# Side-chain swaps in an antibody Fv against an HNH motif protein

The target was an HNH endonuclease signature motif containing protein from Paenibacillaceae.

Target sequence: MVKRDRNKYYDENRRNKKAAAFYHSKEWISIRLTAMIRDNYLCQNCLDVKRFVNADVVDHTLPISLRWDLRLTLNNLRSLCHACHNAKTAEDKRRYE

Starting Fv, with heavy (HC) and light (LC) chains each numbered sequentially: VH: QVQLQQSGADLVRPGASVKLSCTASGFNIRRYQMHWVKQRPEQGLEWIGRIFPVNGDTKYAPKFQDKATLTADTSSNTAYLQLSSLTSEDTAVYYCGRIGIEDSWGQGTTLTVSS VL: DIVMTQSQKLMSTSVGDRVSITCKASQIVFHILAWYQQKPGQSPKPLIYLASNRHTGVPDRFTGSGSGTDFTLTINNVQSDDLADYFCLQLFNLPFTFGAGTKLELK

Modelled complex:
């Protein structure tokens, strides 16, 4: 029990460090802005229901924890407001975890 | 057809204020950030700022922070640039535009500040 | 502020020539760069977005290239209609900044 908890902690910490390094990378800074410009800085989920709301973040449709290979793929990126990003994050936890 | 029609040339005195307009046709300004650019022969093109018309959110270049005020009226599909405390340095052509992938510019408004 | 430098202020050319107009950013701007054409008395006309993509209606003799800090607009088979000012714009960091421009004229 305790040993499995320590292994889970180390695995989660390693993934968190990998993700943090990615989100500070030059590649991410460039592609994030490319996605924002493509999306006119609008939340795409709000736009789908004809609401015009500023985007706050660029979200990976398939999370990088699931599809690391798609982390820099423009078609896997969507600009979202905080509310839509939070809802999508909760849905991702239900779907993939 | 996407078009941005800007208000006509204006001659104003130093110390006054002016409000320039930019009316869009062929698209809804709430779907875009609207930008303003100043052009003078010796100083070239200078980005003034942009507005997100749906909520009025603005960003300005620092040199224009205390000079320019950007507003928009989504019901009339019009963006505005107000310039205050006019001096001869404000004599220029002013453009509005969508800038980026779906790029389109207005025809420009010549502002002359003269006593 | 990111300074955009176009080292050639004036270039003389002939119809049919190939010309290259350069733009250098003082800091990395990745591919977040646009090119514009402007003729006297007219508003800027968009040519290239994201360093290398032609806007709709721009002839394929206009080619954008480069990334990071060094960018080039190439005009193949120059036409008399191409005589204009050309300038770059970085859209990476606020404030957005333009190059001072390169004027293309006939010999």
């Amino acid at each position: 029990m305790v040993k499995r908890d320590r292994n889970k902690y180390y695995d989660e910490n390693r993934r968190n460090k990998k993700a943090a390094a990615f989100y500070h990378s030059k590649e991410w800074i460039s592609i994030r802005l490319t996605a924002m410009i493509r999306d006119n800085y609008l939340c795409q989920n709000c736009l789908d229901v004809k609401r015009f709301v500023n985007a706050d973040v660029v979200d990976h449709t398939l999370p990088i924890s699931l599809r690391w290979d798609l982390r820099l793929t423009l078609n896997n990126l969507r600009s979202l407001c905080h509310a839509c990003h939070n809802a999508k994050t909760a849905e991702d936890k239900r779907r993939y975890e | 057809q996407v078009q941005l029609q800007q208000s006509g040339a204006d001659l104003v005195r130093p110390g006054a204020s002016v409000k320039l307009s930019c009316t869009a046709s062929g698209f809804n300004i709430r779907r875009y950030q609207m930008h303003w650019v100043k052009q003078r022969p010796e100083q070239g093109l200078e980005w003034i700022g942009r507005i997100f018309p749906v909520n009025g959110d603005t960003k300005y270049a620092p040199k224009f922070q205390d000079k320019a005020t950007l507003t928009a009226d989504t019901s009339s599909n019009t963006a505005y640039l107000q310039l205050s405390s006019l001096t001869s340095e404000d004599t220029a052509v002013y453009y509005c535009g969508r800038i980026g992938i779906e790029d389109s510019w207005g025809q420009g408004t010549t502002l002359t500040v003269s006593s | 502020d990111i300074v955009m430098t176009q080292s050639q202020k004036l270039m003389s050319t002939s119809v049919g020539d190939r010309v290259s107009i350069t733009c250098k950013a003082s800091q990395i701007v990745f591919h977040i760069l646009a090119w514009y054409q402007q003729k006297p008395g007219q508003s800027p006309k968009p040519l290239i977005y994201l360093a290398s993509n032609r806007h709709t209606g721009v002839p394929d003799r206009f080619t954008g290239s480069g990334s990071g800090t060094d960018f080039t607009l190439t005009i193949n088979n120059v036409q008399s209609d191409d005589l204009a000012d050309y300038f770059c714009l970085q859209l990476f960091n606020l404030p957005f900044t333009f190059g001072a421009g390169t004027k293309l004229e006939l010999k």

Every structure here was computed, and every verdict on binding was a prediction from a modelled interface, never a measurement.

## 1. HC F52I and HC I101V

With HC F52I and I101V, predicted affinity fell sharply. In the starting design, our first reference, HC Phe52 in CDR-H2 lay against target Tyr41, Leu42 and Asn54, while HC Ile101 in CDR-H3 met target Ile37 and Arg38. Both swaps removed hydrophobic bulk, and the variant could not be placed reliably.

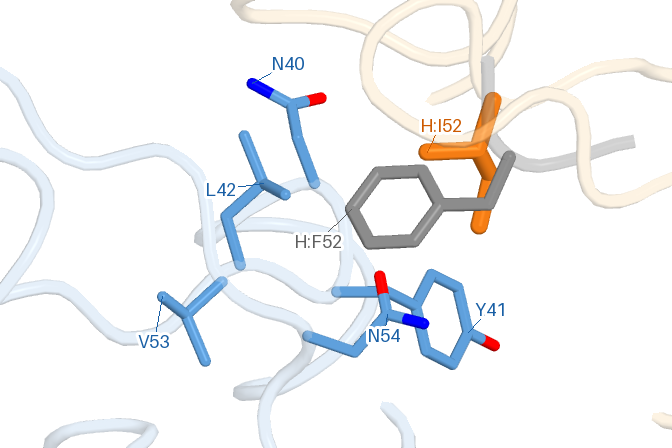
HC F52I near target Tyr41, Leu42 and Asn54, with the old side chain gray, the new one orange and target residues blue. Dashes in these pictures mark polar contacts in a single prediction; the text counts only contacts that most of the models share.

## 2. HC N28D and LC L50F

Next came HC N28D with LC L50F, which proved superior by the score and became the reference. In CDR-L2, Leu50 had only grazed target Thr34 and Ile37, whereas the broader phenylalanine rested on both. HC Asp28 brushed target Phe52, where asparagine had made no lasting contact. Either swap could have contributed.

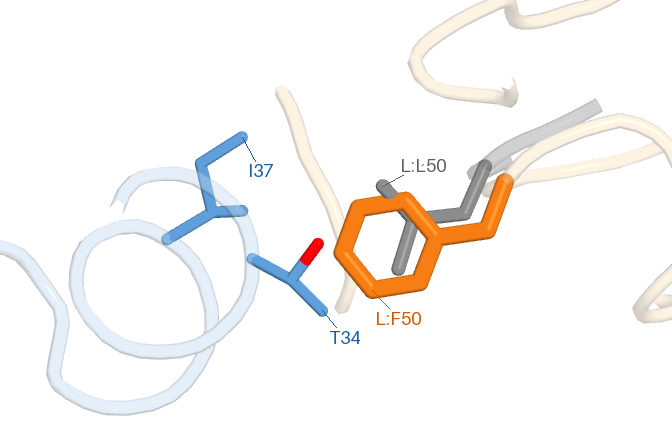
LC L50F beside target Thr34 and Ile37.

## 3. HC Y32D and HC F52L

Combining HC Y32D and F52L was predicted to be very harmful. Tyr32 in CDR-H1 had leaned on target Asn40, and HC Phe52 on Tyr41, Leu42 and Asn54. No dependable pose emerged, perhaps because two rings were lost and a charge introduced at once.

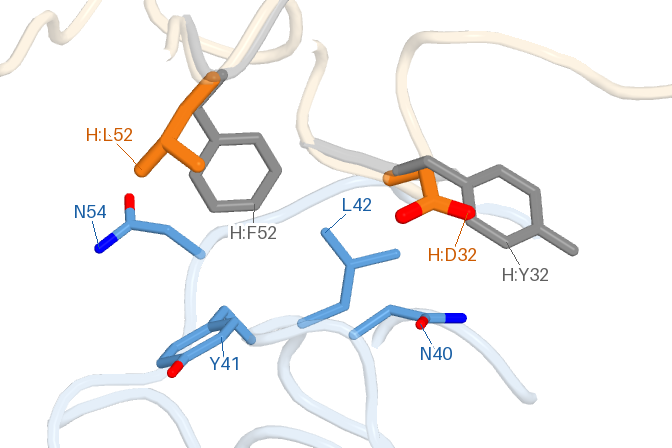
HC F52L and Y32D laid onto the earlier design's pose, with target Asn40, Tyr41, Leu42 and Asn54.

## 4. HC Y32S and LC F30I

HC Y32S with LC F30I was far inferior by the score. These swaps removed the HC ring against target Asn40 and the CDR-L1 ring against target Lys26 and Ser30. The smaller side chains presumably offered too little surface, though the pose was too uncertain to tell.

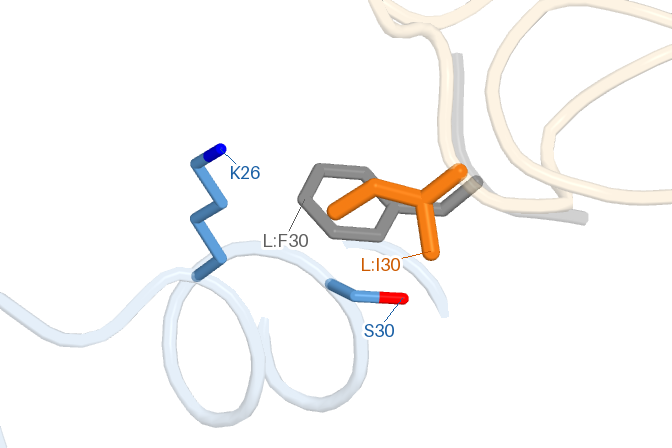
LC F30I near target Lys26 and Ser30.

## 5. HC Y32F and LC L91I

After HC Y32F and LC L91I, predicted affinity rose, giving us a new reference. HC Phe32 still met target Asn40, suggesting the tyrosine hydroxyl was dispensable. In CDR-L3, Leu91 had skimmed target Leu33 and Ile37; isoleucine, branching nearer the backbone, settled against Ile37. That snugger fit may have helped, but neither swap was tested alone.

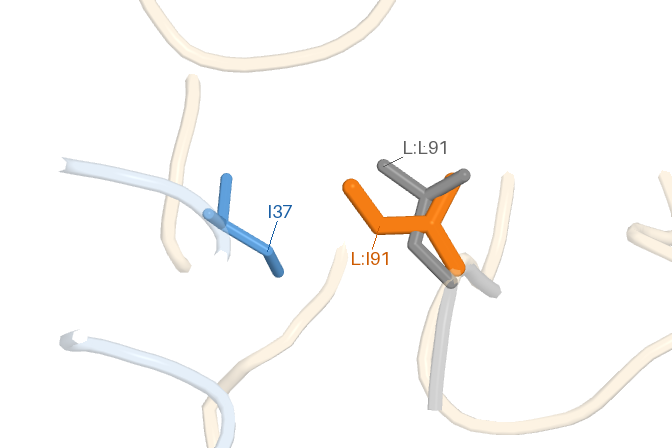
LC L91I beside target Ile37.

## 6. HC D28S and HC R30V

The CDR-H1 swaps HC D28S and R30V were predicted to be harmless, but brought no gain and were not kept. Ser28 lost the faint touch on target Phe52, while Val30 lay against that ring as arginine had. Apparently this contact needed no positive charge.

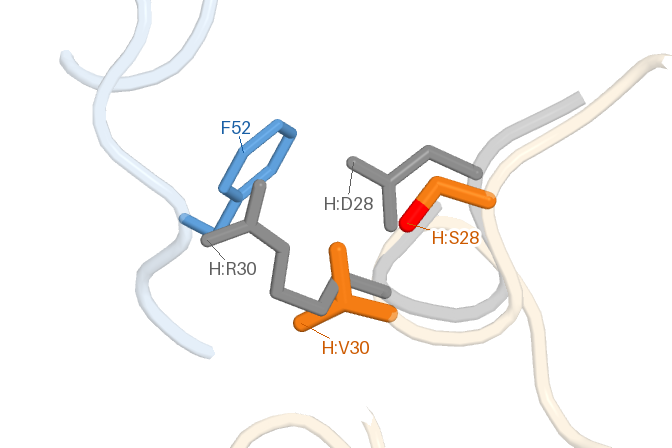
HC R30V and D28S with target Phe52.

## 7. HC R31Y and LC F30W

For HC R31Y with LC F30W, predicted affinity fell steeply. HC Tyr31 retained arginine's contacts with target Leu47 and Phe52 and added a backbone hydrogen bond to Asn40. LC Trp30 still covered target Lys26 and Ser30. The contacts did not explain the loss.

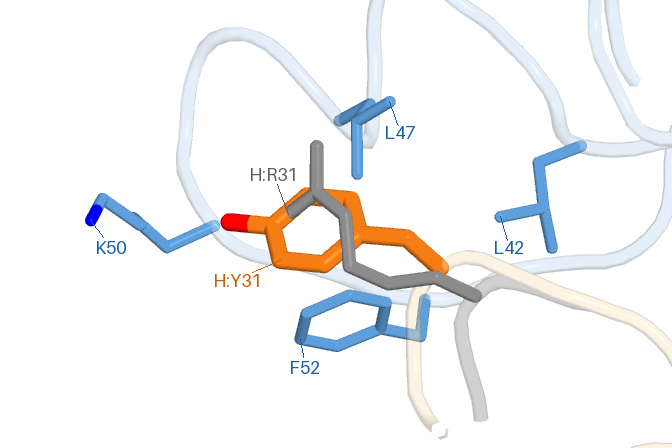
HC R31Y among target Leu42, Leu47, Lys50 and Phe52.

## 8. LC I32F and LC F50H

LC I32F with F50H came out about level by the score, so the reference stood. Where Ile32 in CDR-L1 had touched target Leu33, phenylalanine also reached Ser30, Thr34 and Ile37, and LC Phe30 gained target Ile29. However, LC His50 kept Ile37 but lost Thr34, LC Ile91 left Ile37, and HC Ile101 left Arg38. Gains and losses may have cancelled.

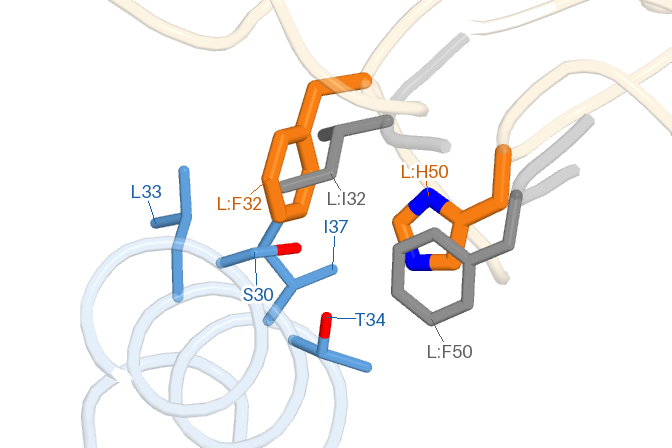
LC I32F and F50H with target Ser30, Leu33, Thr34 and Ile37.

## 9. HC T58A and LC F50L

Predicted affinity held roughly steady with HC T58A and LC F50L, and the reference stayed. HC position 58 made no stable target contact either way, and LC Leu50 again only skimmed target Thr34 and Ile37. Elsewhere, HC Ile101 gained Ile37 and HC Arg31 formed a backbone hydrogen bond to Asn40, while HC Phe52 lost Leu42. The ring at LC 50 therefore seemed optional.

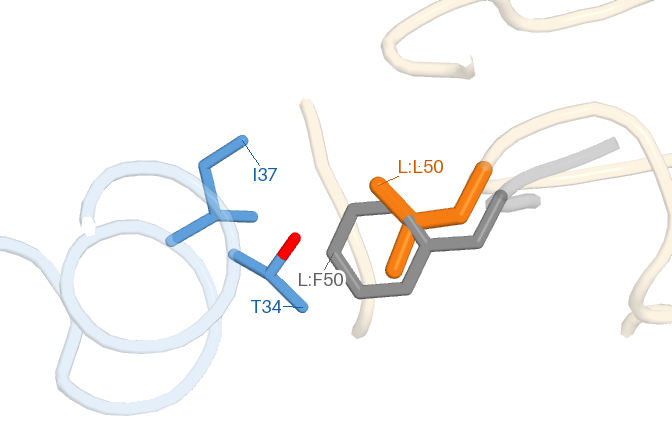
LC F50L beside target Thr34 and Ile37.

## 10. HC Q33H and LC F50L

Pairing HC Q33H with LC F50L was predicted to be helpful, and this variant became the reference. His33 in CDR-H1 kept glutamine's contact with target Tyr41 and added a hydrogen bond to Asn54, a natural role for a polar ring. HC Phe52 traded Tyr41 for target Phe52 and Val53. LC Leu50 loosened its hold on Thr34 and Ile37, while HC Ile101 gained Ile37. Since F50L had appeared in the neutral variant 9, histidine was the likelier source of the gain.

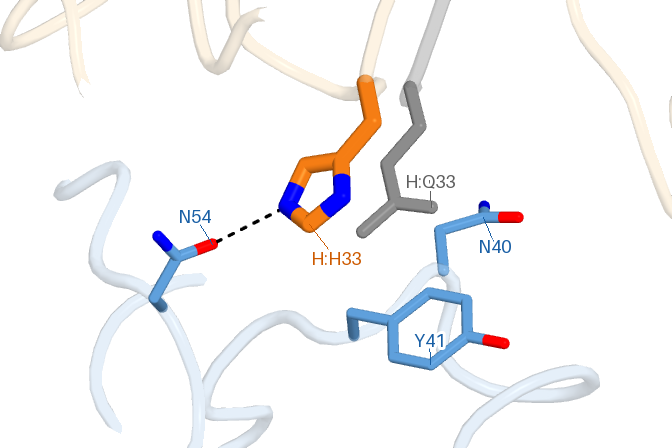
HC Q33H with target Asn40, Tyr41 and Asn54.

## 11. HC F52W and HC I101Y

The larger side chains of HC F52W and I101Y were far inferior by the score. HC Trp52 still met target Leu42, Phe52, Val53 and Asn54, and HC Tyr101 still met Ile37 and Arg38. Yet hydrogen bonds from HC His33 to Asn54 and HC Glu102 to Asn40 disappeared. Extra bulk may have nudged those polar partners out of alignment.

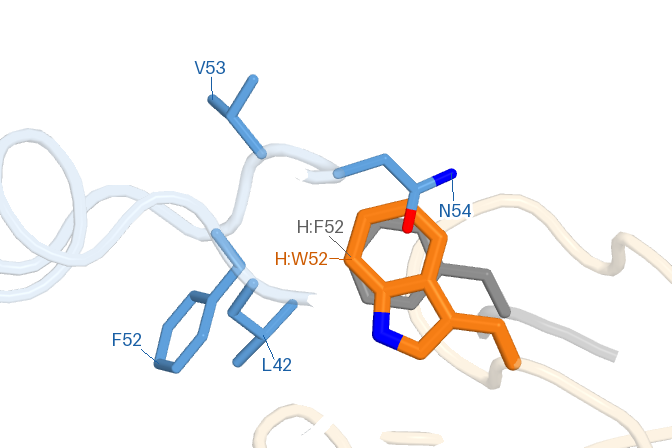
HC F52W against target Leu42, Phe52, Val53 and Asn54.

## 12. HC D28R and LC I32A

HC D28R and LC I32A together were predicted to be strongly harmful. HC Arg28 reversed the charge and lost aspartate's light touch on target Phe52. LC Ala32 kept target Leu33 but no longer reached Ile37, plausibly leaving a gap over that hydrophobic patch.

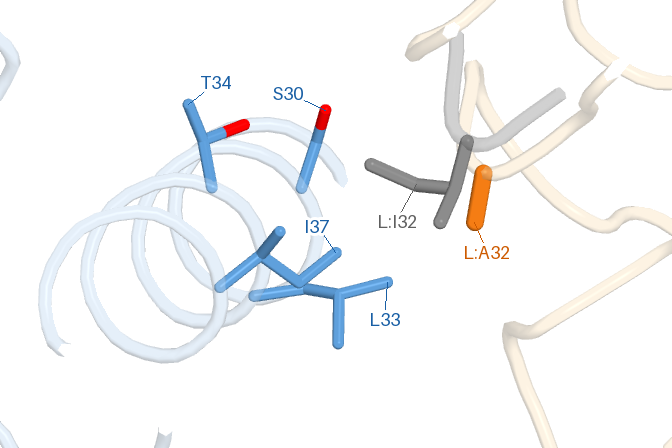
LC I32A near target Ser30, Leu33, Thr34 and Ile37.

## 13. HC V54T and LC F30I

When HC V54T accompanied LC F30I, predicted affinity fell a long way. Thr54 in CDR-H2 stayed on target Phe52, though with a hydroxyl replacing a methyl. LC Ile30 held only target Ser30, losing Lys26 and Ile29, while LC His31 picked up Ser30. As in variant 4, isoleucine may have been too small to replace the ring.

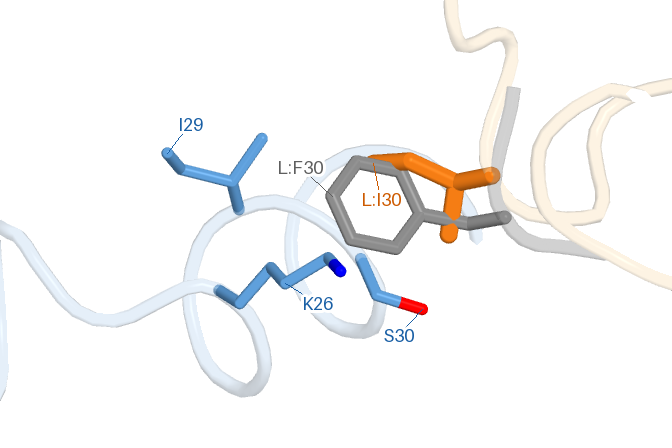
LC F30I with target Lys26, Ile29 and Ser30.

## 14. HC F52M and HC I101Y

By the score, HC F52M with I101Y was greatly inferior. Flexible Met52 touched only target Asn54, giving up Leu42, Phe52 and Val53. HC Tyr101 retained Ile37 and Arg38, but the HC His33 and Glu102 hydrogen bonds vanished, and LC Ile32 lost Ile37. Variant 11 had lost the same bonds, casting suspicion on the shared tyrosine too.

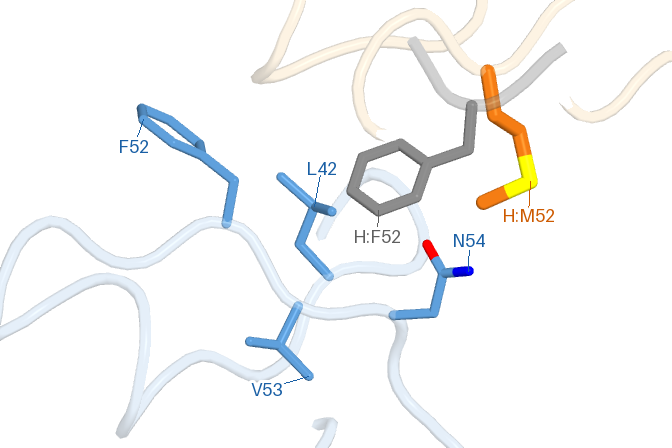
HC F52M near target Leu42, Phe52, Val53 and Asn54.

## 15. HC F52I and HC V54I

The swaps HC F52I and V54I were predicted to be harmful. HC Ile52 merely grazed target Asn54, while HC Ile54 extended from target Phe52 onto Val53 and Asn54, perhaps partly filling the vacancy. Even so, HC His33 lost its hydrogen bond, LC Phe30 lost Ile29, and LC Ile32 lost Ile37.

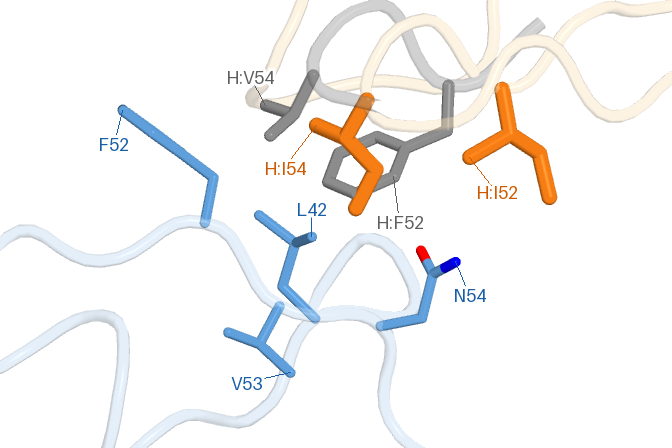
HC F52I and V54I with target Leu42, Phe52, Val53 and Asn54.

## What the predictions favored

Variant 10 was the best overall, far superior to the start by the score and with a confidently modelled interface. It carried HC N28D, Y32F and Q33H and LC L91I, with LC 50 back at leucine.

Final sequence: VH: QVQLQQSGADLVRPGASVKLSCTASGFDIRRFHMHWVKQRPEQGLEWIGRIFPVNGDTKYAPKFQDKATLTADTSSNTAYLQLSSLTSEDTAVYYCGRIGIEDSWGQGTTLTVSS VL: DIVMTQSQKLMSTSVGDRVSITCKASQIVFHILAWYQQKPGQSPKPLIYLASNRHTGVPDRFTGSGSGTDFTLTINNVQSDDLADYFCLQIFNLPFTFGAGTKLELK

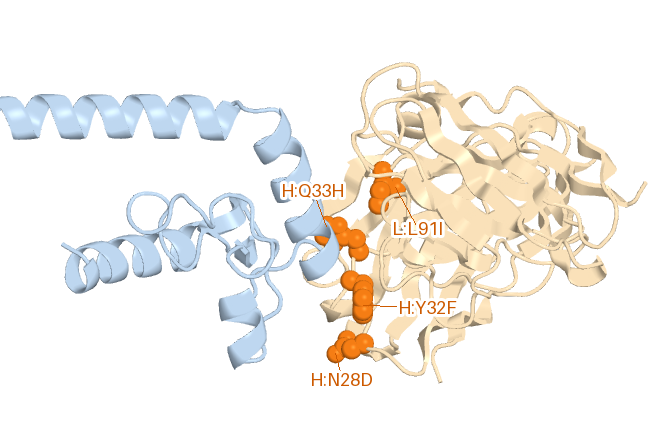
The final complex, with the target pale blue, the binder pale orange and side chains differing from the start as orange spheres.

Along the target's loops, the predictions favored phenylalanine at HC 52, covering Leu42 and Phe52 through Asn54, with HC Val54 against target Phe52. They also favored an aromatic at HC 32 beside Asn40, and hydrogen bonds from HC His33 to Asn54 and HC Glu102 to Asn40.

On the helical surface, they favored hydrophobic cover: LC Phe30 over Lys26, Ile29 and Ser30, LC Phe92 over Ile29 and Leu33, and LC Ile32, LC Ile91 and HC Ile101 around Ile37. HC 30 and LC 50 looked more forgiving.

Because swaps came in pairs, the warnings remained inferences. The predictions argued against replacing HC Phe52 or LC Phe30 with either smaller or larger side chains, shrinking position 32 on either chain, or adding bulk at HC 101. Wider contact alone did not ensure higher predicted affinity, especially when hydrogen bonds were lost.